The target was a gene transfer agent protein. Its binding site lay where a helix runs alongside an exposed beta strand, offering nonpolar surface, backbone hydrogen-bonding groups and several charges.

Target sequence: MSYSVAAALQAAIYQQIAGNVSVAALVGSDIFDAPPTGTPPATYVTLGPESVRDRSDKTGNGARHDLTVSVVSDAAGFQTAKEVAAAVNDALDQPLPALSRGVLISLTFLKARAKLTDSGALRRIDLSFRALVEDT

Starting minibinder, 66 residues: DPELDFSIDSVPWEGESARLAARLKALLGRMSNRDRLEFFFIAFDYAEGTVEVSRRRARRLLRRVS

Backbone model:
Amino acid sequence: MSYSVAAALQAAIYQQIAGNVSVAALVGSDIFDAPPTGTPPATYVTLGPESVRDRSDKTGNGARHDLTVSVVSDAAGFQTAKEVAAAVNDALDQPLPALSRGVLISLTFLKARAKLTDSGALRRIDLSFRALVEDT
Amino acid sequence: DPELDFSIDSVPWEGESARLAARLKALLGRMSNRDRLEFFFIAFDYAEGTVEVSRRRARRLLRRVS
């Protein structure tokens, strides 16, 4: 069975975050690959959105995947969201499991963005990462 | 719109904090993922009004990445 490189990358990122002890201590198993439906947990992590830019014509069979990991919390103040964001970033700074398709060359944290959403009830930190992946 | 939407690029740095931020921005290529997130938190502390905390963190980060 084969997956697209984007799906393989998302699965590896999910597994790395969900399996991280520091992240689990903060959010338990509340890590999702799409925004949760219904009543969300008090604090959770979600994957997405992702965009892909193919670089095969210049640097071989590589692609640039820009992706977001988001931390959402109903805690007062940003301290909880900041702690989870730091744990997520540290988890992704460790080697990821082998992709089911493609080879991860690098995974770089680019920037973050903090928001108050849901009329101020929720604090959100969006972490932007860039993955360079070669599909050989 | 009353919702906060914060990023490093939106920070109105002043004085010593502006000088520290400019130096850190010039060193982004040398920063680890952890150091880049620390820079975001430095910016966030400044924007929240904890300016002395932000400056202290900025000086410490600059020493680490210089």

Every structure and every verdict on binding here came from prediction, not measurement.

In the starting model, the binder's first strand paired with the target's backbone, Leu4 with Leu116 and Phe6 with Ala114. Its second helix laid Leu37, Phe40, Phe41 and Phe44 across the site. At one end of that helix, Asn33 and Arg36 hydrogen-bonded to the target and Arg34 formed a salt bridge with target Asp90. At the other, Asp45 and Glu48 paired with target Lys82. Each mutant was made from, and compared with, the best design so far, called the incumbent.

E3Q/L37Q gave a large predicted loss. Binder Leu37 had rested against target Ala86, Asn89 and Phe109. Glutamine kept those neighbors and hydrogen-bonded to Asn89, but binder Asn33 lost its own bond to that residue and Phe40 lost contact with target Arg113. In the binder's opening loop, Gln3 leaned on target Leu116. Burying a polar amide may have been costly, though the swaps were not separated.

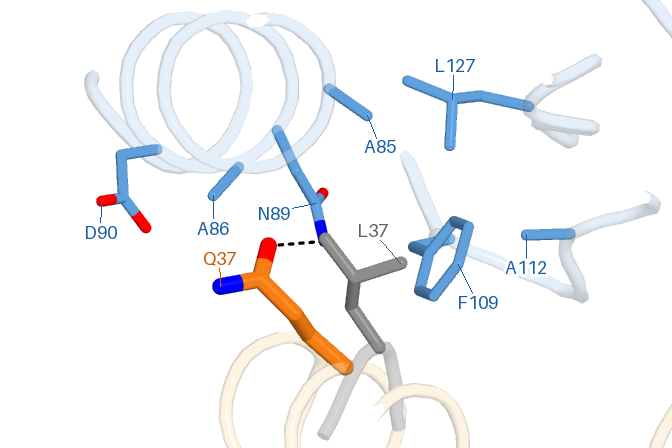
L37Q near target Ala86, Asn89 and Phe109, with the old side chain gray, the new one orange and target residues blue. Throughout, dashed lines are the polar contacts of just the one model drawn; the text follows the consensus of the predictions, so the two can differ.

F41Q was disfavored by the calculation. The binder's ring had lain against target Lys82, whereas glutamine hydrogen-bonded to that residue's backbone. Lysine has a long nonpolar stem, and covering it was probably worth more than the new bond.

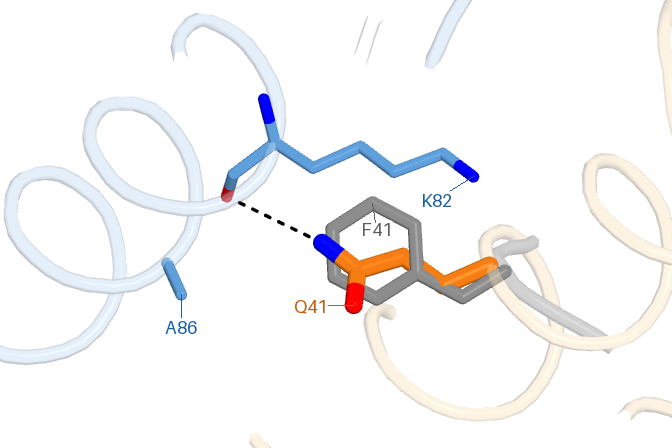
F41Q beside target Lys82 and Ala86.

For L37V/F40L, the predicted loss was large. Binder Leu37 had spanned the target's helix and strand, while Phe40 had covered target Ala112 and Arg113. The mutant could not be placed reliably, so its contacts were unknown. Shrinking two side chains on successive helical turns plausibly removed too much packing.

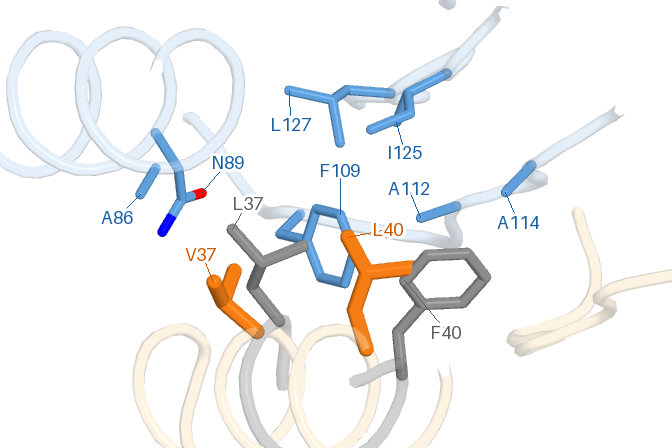
L37V/F40L with target Ala86, Asn89, Phe109 and Ala112.

D5E/T50S left the prediction about level, and the starting design remained the incumbent. On the binder's strand, glutamate preserved the salt bridge to target Arg113 and also reached Lys115, without evident benefit. Loop position 50 made no lasting target contact as either threonine or serine.

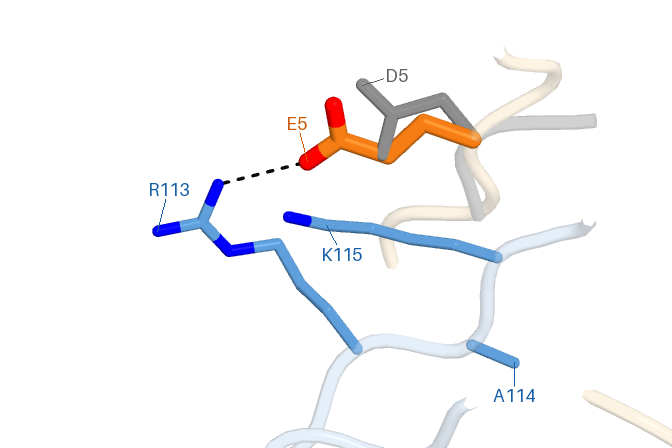
D5E alongside target Arg113, Ala114 and Lys115.

F44L was favored by the calculation and became the incumbent. Leucine touched the same target residues as the ring had: Phe78, Lys82 and Ala114. Elsewhere, binder Phe40 now reached target Ile125, Phe41 reached Ala86, and Glu3 reached Thr117. The smaller, still nonpolar side chain may have let the helix settle more closely.

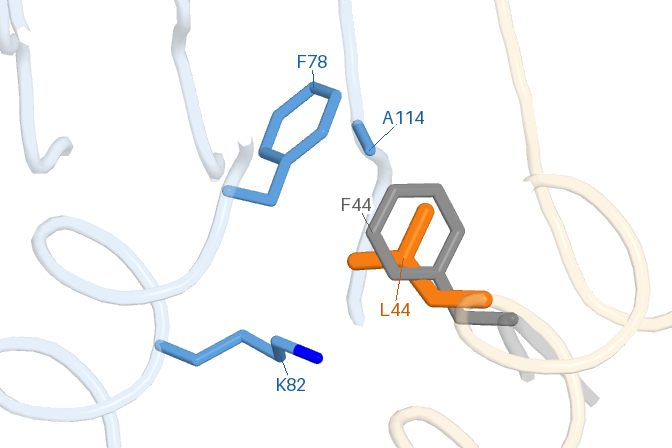
F44L among target Phe78, Lys82 and Ala114.

F6D/L37V brought a predicted loss. Binder Phe6 had both touched and hydrogen-bonded to target Ala114, whereas aspartate lay against Arg113. Binder Leu4 lost its pairing and packing with target Leu116, and Glu3 left Thr117. On the helix, Val37 kept target Asn89 and Phe109 but fell short of Ala86. Either the loosened strand or the thinner packing could have been responsible.

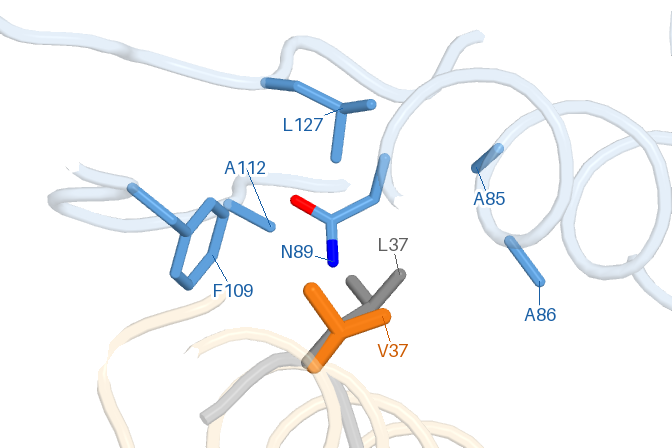
L37V facing target Ala86, Asn89 and Phe109.

R36F/F40V was strongly disfavored by the calculation. Binder Phe36 lay against target Phe109 and Lys111 but could not replace arginine's hydrogen bond to the Phe109 backbone. Phe40 had covered target Ala112, Arg113, Ala114 and Ile125, of which valine reached only Ala112. Binder Asn33 also lost its bonds to target Asn89 and Phe109, so polar and nonpolar contacts suffered together.

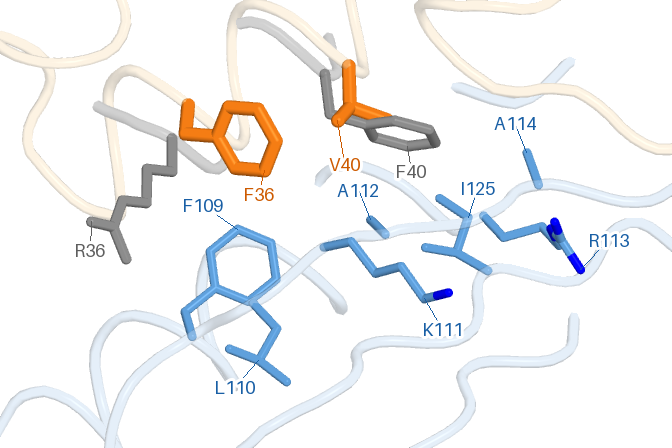
R36F/F40V near target Phe109, Lys111, Ala112 and Ile125.

F40R alone produced a large predicted loss. The model gave no trustworthy placement for this mutant. The swap put a flexible, charged group where the binder's ring had covered a mostly nonpolar patch beside target Arg113, so lost packing and an unwelcome positive charge were both likely causes.

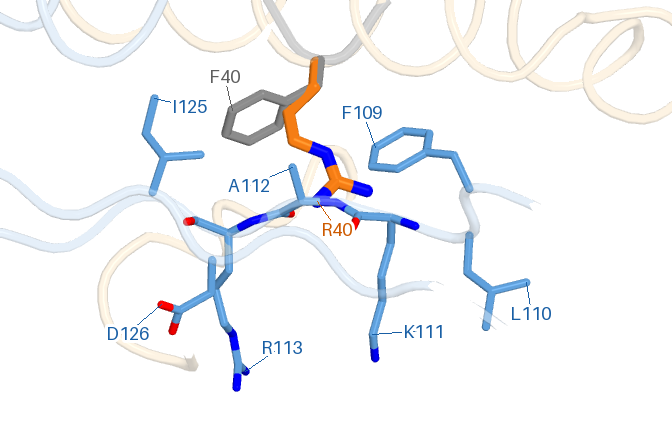
F40R laid onto the earlier design's pose, near target Ala112, Arg113 and Ile125.

With F6S/F40T, the calculation returned a large loss. Both binder rings had touched target Ala114, and with small hydroxyl-bearing residues in their place the binding arrangement was uncertain. This fitted a need for nonpolar bulk at position 40 but did not isolate it.

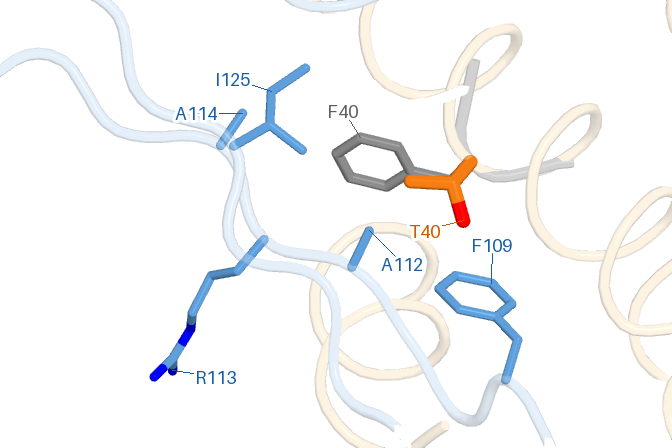
F40T laid onto the earlier design's pose, with target Ala112, Ala114 and Ile125.

E3A/L28Y yielded a predicted gain and was carried forward with F44L. Alanine gave up the binder loop's contact with target Thr117. In the first helix, Leu28 had made no lasting target contact, but tyrosine hydrogen-bonded to the backbone of target Leu110. Its long reach and polar tip offered a plausible explanation, although neither swap was tested alone.

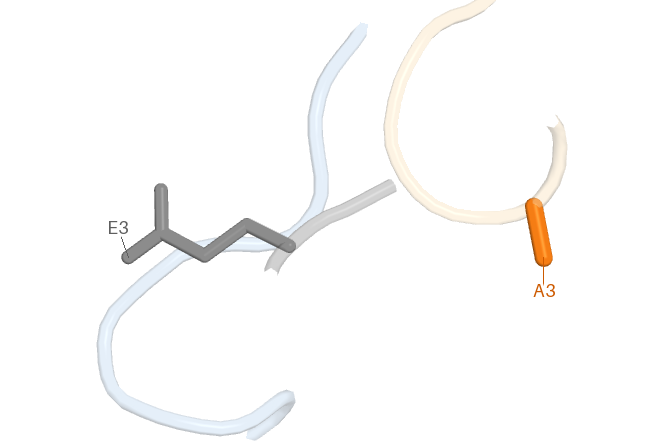
E3A with the old binder laid onto the new pose and no target residue close enough to draw.

L4F/R57K made no appreciable difference to the prediction and was not kept. Binder Phe4 spread over target Phe78, Ala114, Lys115 and Leu116 but lacked leucine's backbone bond to Leu116, perhaps an even trade. In the third helix, Lys57 left a positive charge near target Lys82, just as arginine had.

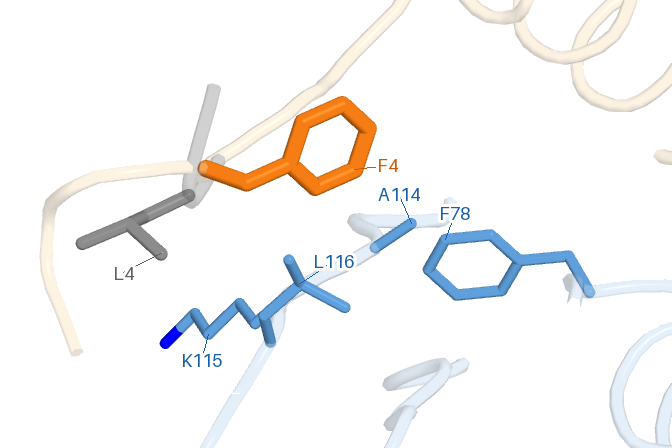
L4F beside target Phe78, Ala114, Lys115 and Leu116.

A3E/F6A was heavily disfavored by the calculation. The binder adopted a different pose, in which neither the restored Glu3 nor Ala6 held steady contact with the target. Both the packing and the backbone bond that Phe6 had made with target Ala114 were gone.

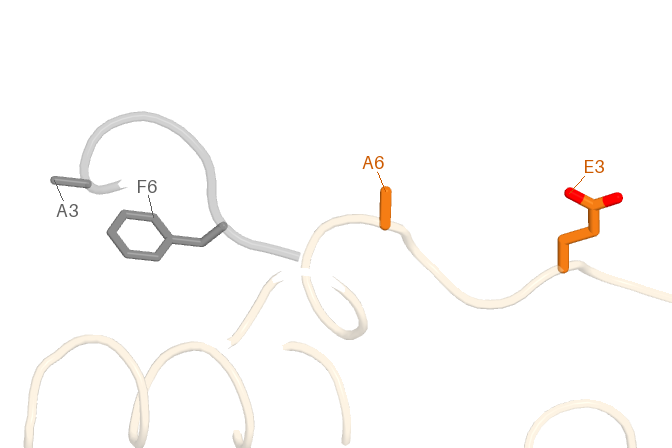
A3E/F6A with the old binder laid onto the new pose and no target residue within drawing range.

F6A by itself also gave a large predicted loss. Again the pose changed and binder position 6 parted from target Ala114, so the glutamate was not needed for that effect. Alanine can make the same backbone bond, which suggested that, in this sequence, the ring had helped hold the strand in place.

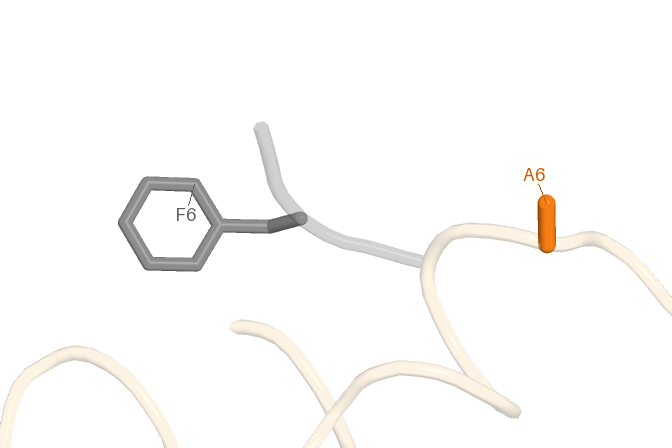
F6A with the old binder overlaid on the new pose and no target residue near enough to show.

The calculation's verdict on D5P was a large loss. Binder Asp5 had lain against target Arg113 and formed a salt bridge with it, while proline made no stable contact and the binder sat differently. Proline removes the charge and constrains the backbone in a way that suits strands poorly, and either effect could have mattered.

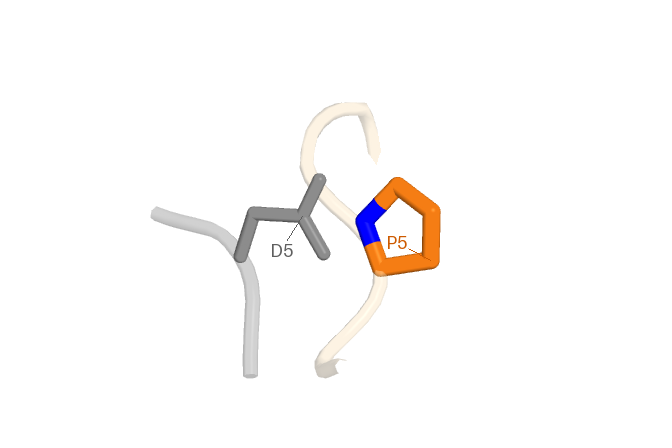
D5P with the old binder laid onto the new pose and no target residue close enough to appear.

R36Q/E48N led to a large predicted loss. Binder Gln36 still touched target Phe109 but lacked arginine's hydrogen bond to its backbone. Asn48 only grazed target Phe78, where glutamate had packed, and binder Asn33 slipped off target Thr108. Shorter side chains seemed to loosen both ends of the helix, with neither swap's share established.

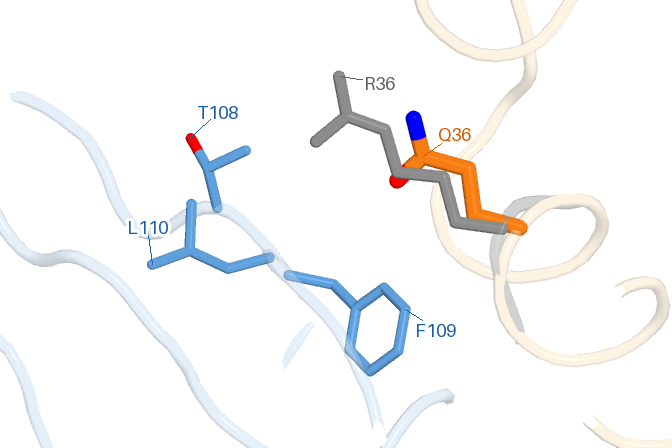
R36Q next to target Thr108, Phe109 and Leu110.

R57Q was essentially neutral in the calculation, and the incumbent stayed. Glutamine removed the binder's positive charge near target Lys82 and made no steady contact of its own. Any repulsion there was probably weak, as is common between charges exposed to water.

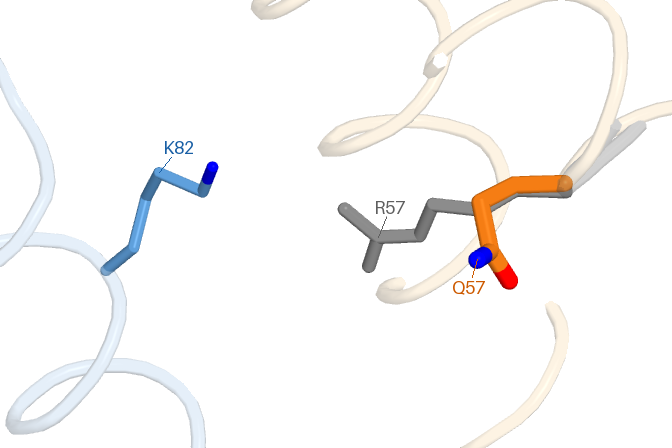
R57Q and target Lys82.

F6L/N33T came out about even with the incumbent in the prediction and was set aside. Binder Leu6 kept the backbone bond to target Ala114 without the ring's packing. Thr33 retained the bond from its own backbone to target Asn89 and touched Asp93 and Phe109, where asparagine had hydrogen-bonded to both. The surviving main-chain bonds may explain the tolerance.

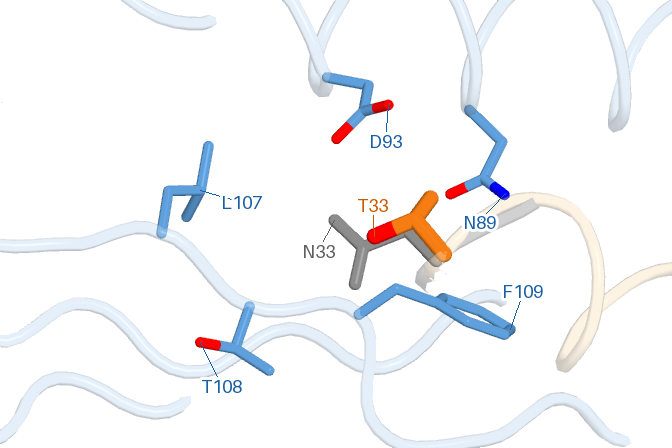
N33T among target Asn89, Asp93, Thr108 and Phe109.

R34P/F40S was sharply disfavored by the calculation. Binder Arg34 had formed a salt bridge with target Asp90, whereas proline merely rested on Asp93. Ser40 hydrogen-bonded to the backbone of target Ala112 but gave up the ring's cover of Ala112, Arg113, Ala114 and Ile125. One polar bond was probably a poor exchange for that packing, though the lost charge pair, or proline's effect on the helix, could also have contributed.

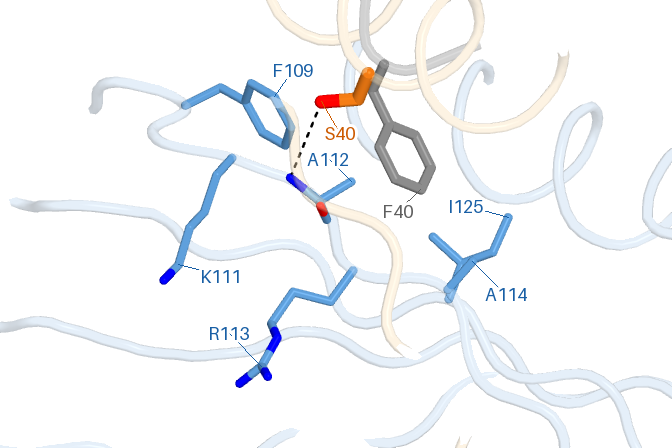
F40S facing target Ala112, Arg113, Ala114 and Ile125.

F6A/T50N was favored by the calculation and became the incumbent. Binder Ala6 lost the ring's packing on target Ala114 but this time kept the backbone bond. Asn50, like the threonine before it, had no lasting target contact. Since F6A alone had been strongly disfavored, the loop swap apparently changed its effect, but the contacts did not explain how.

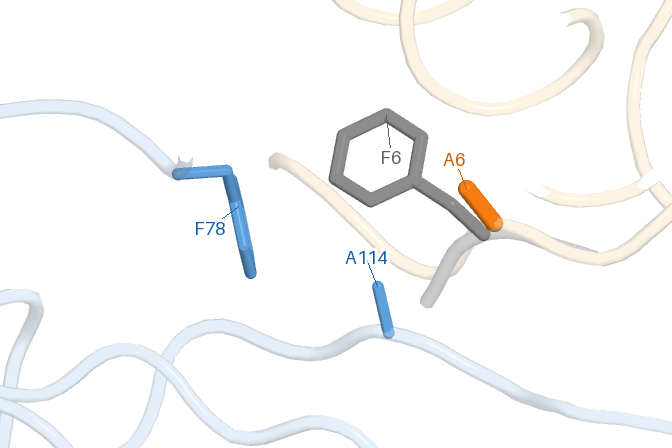
F6A near target Phe78 and Ala114.

The best design overall carried E3A/F6A/L28Y/F44L/T50N. It showed a large predicted gain over the start, and its interface was modelled with confidence.

Final sequence: DPALDASIDSVPWEGESARLAARLKALYGRMSNRDRLEFFFIALDYAEGNVEVSRRRARRLLRRVS

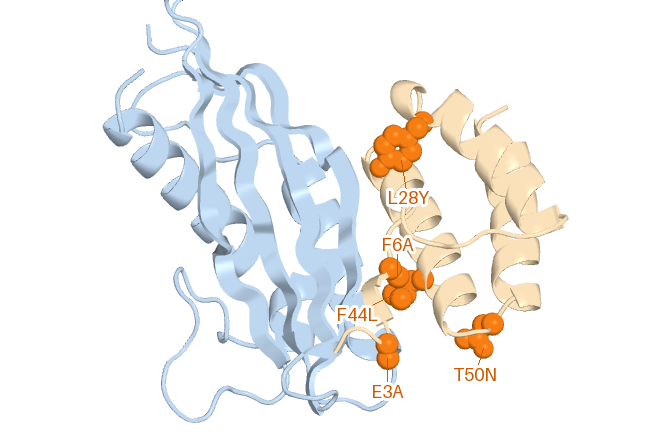
The whole final complex, with the target pale blue, the binder pale orange and the side chains that differ from the start as orange spheres.

Taken together, the predictions favored a binder helix with a nonpolar face spanning the target's helix and strand. Binder Phe40 covered target Ala112, Arg113, Ala114 and Ile125, and every mutant that replaced it took a large predicted loss, though only arginine was tried alone. Leucine at binder position 37, against target Ala86, Asn89 and Phe109, fared better than glutamine or valine, both tested only in paired swaps. Near target Lys82, the calculation preferred phenylalanine to glutamine at binder position 41 and leucine to phenylalanine at 44, so fit appeared to matter more than sheer size.

Around that face, the favored design kept polar side chains. Binder Tyr28 reached the backbone of target Leu110, and binder Asn33 and Arg36 that of target Phe109. Binder Arg34 met target Asp90, while binder Asp45 and Glu48 met target Lys82. On the binder's strand, the predictions accepted leucine or phenylalanine at 4 and either acid at 5, opposite target Arg113. At 6, they seemed to track the backbone bond to target Ala114 more than any one side chain, with alanine favored only alongside Asn50. The swaps to avoid, by these predictions, were polar or charged residues on the helix's nonpolar face, smaller side chains at 40, and anything that unseated the strand, such as proline at 5.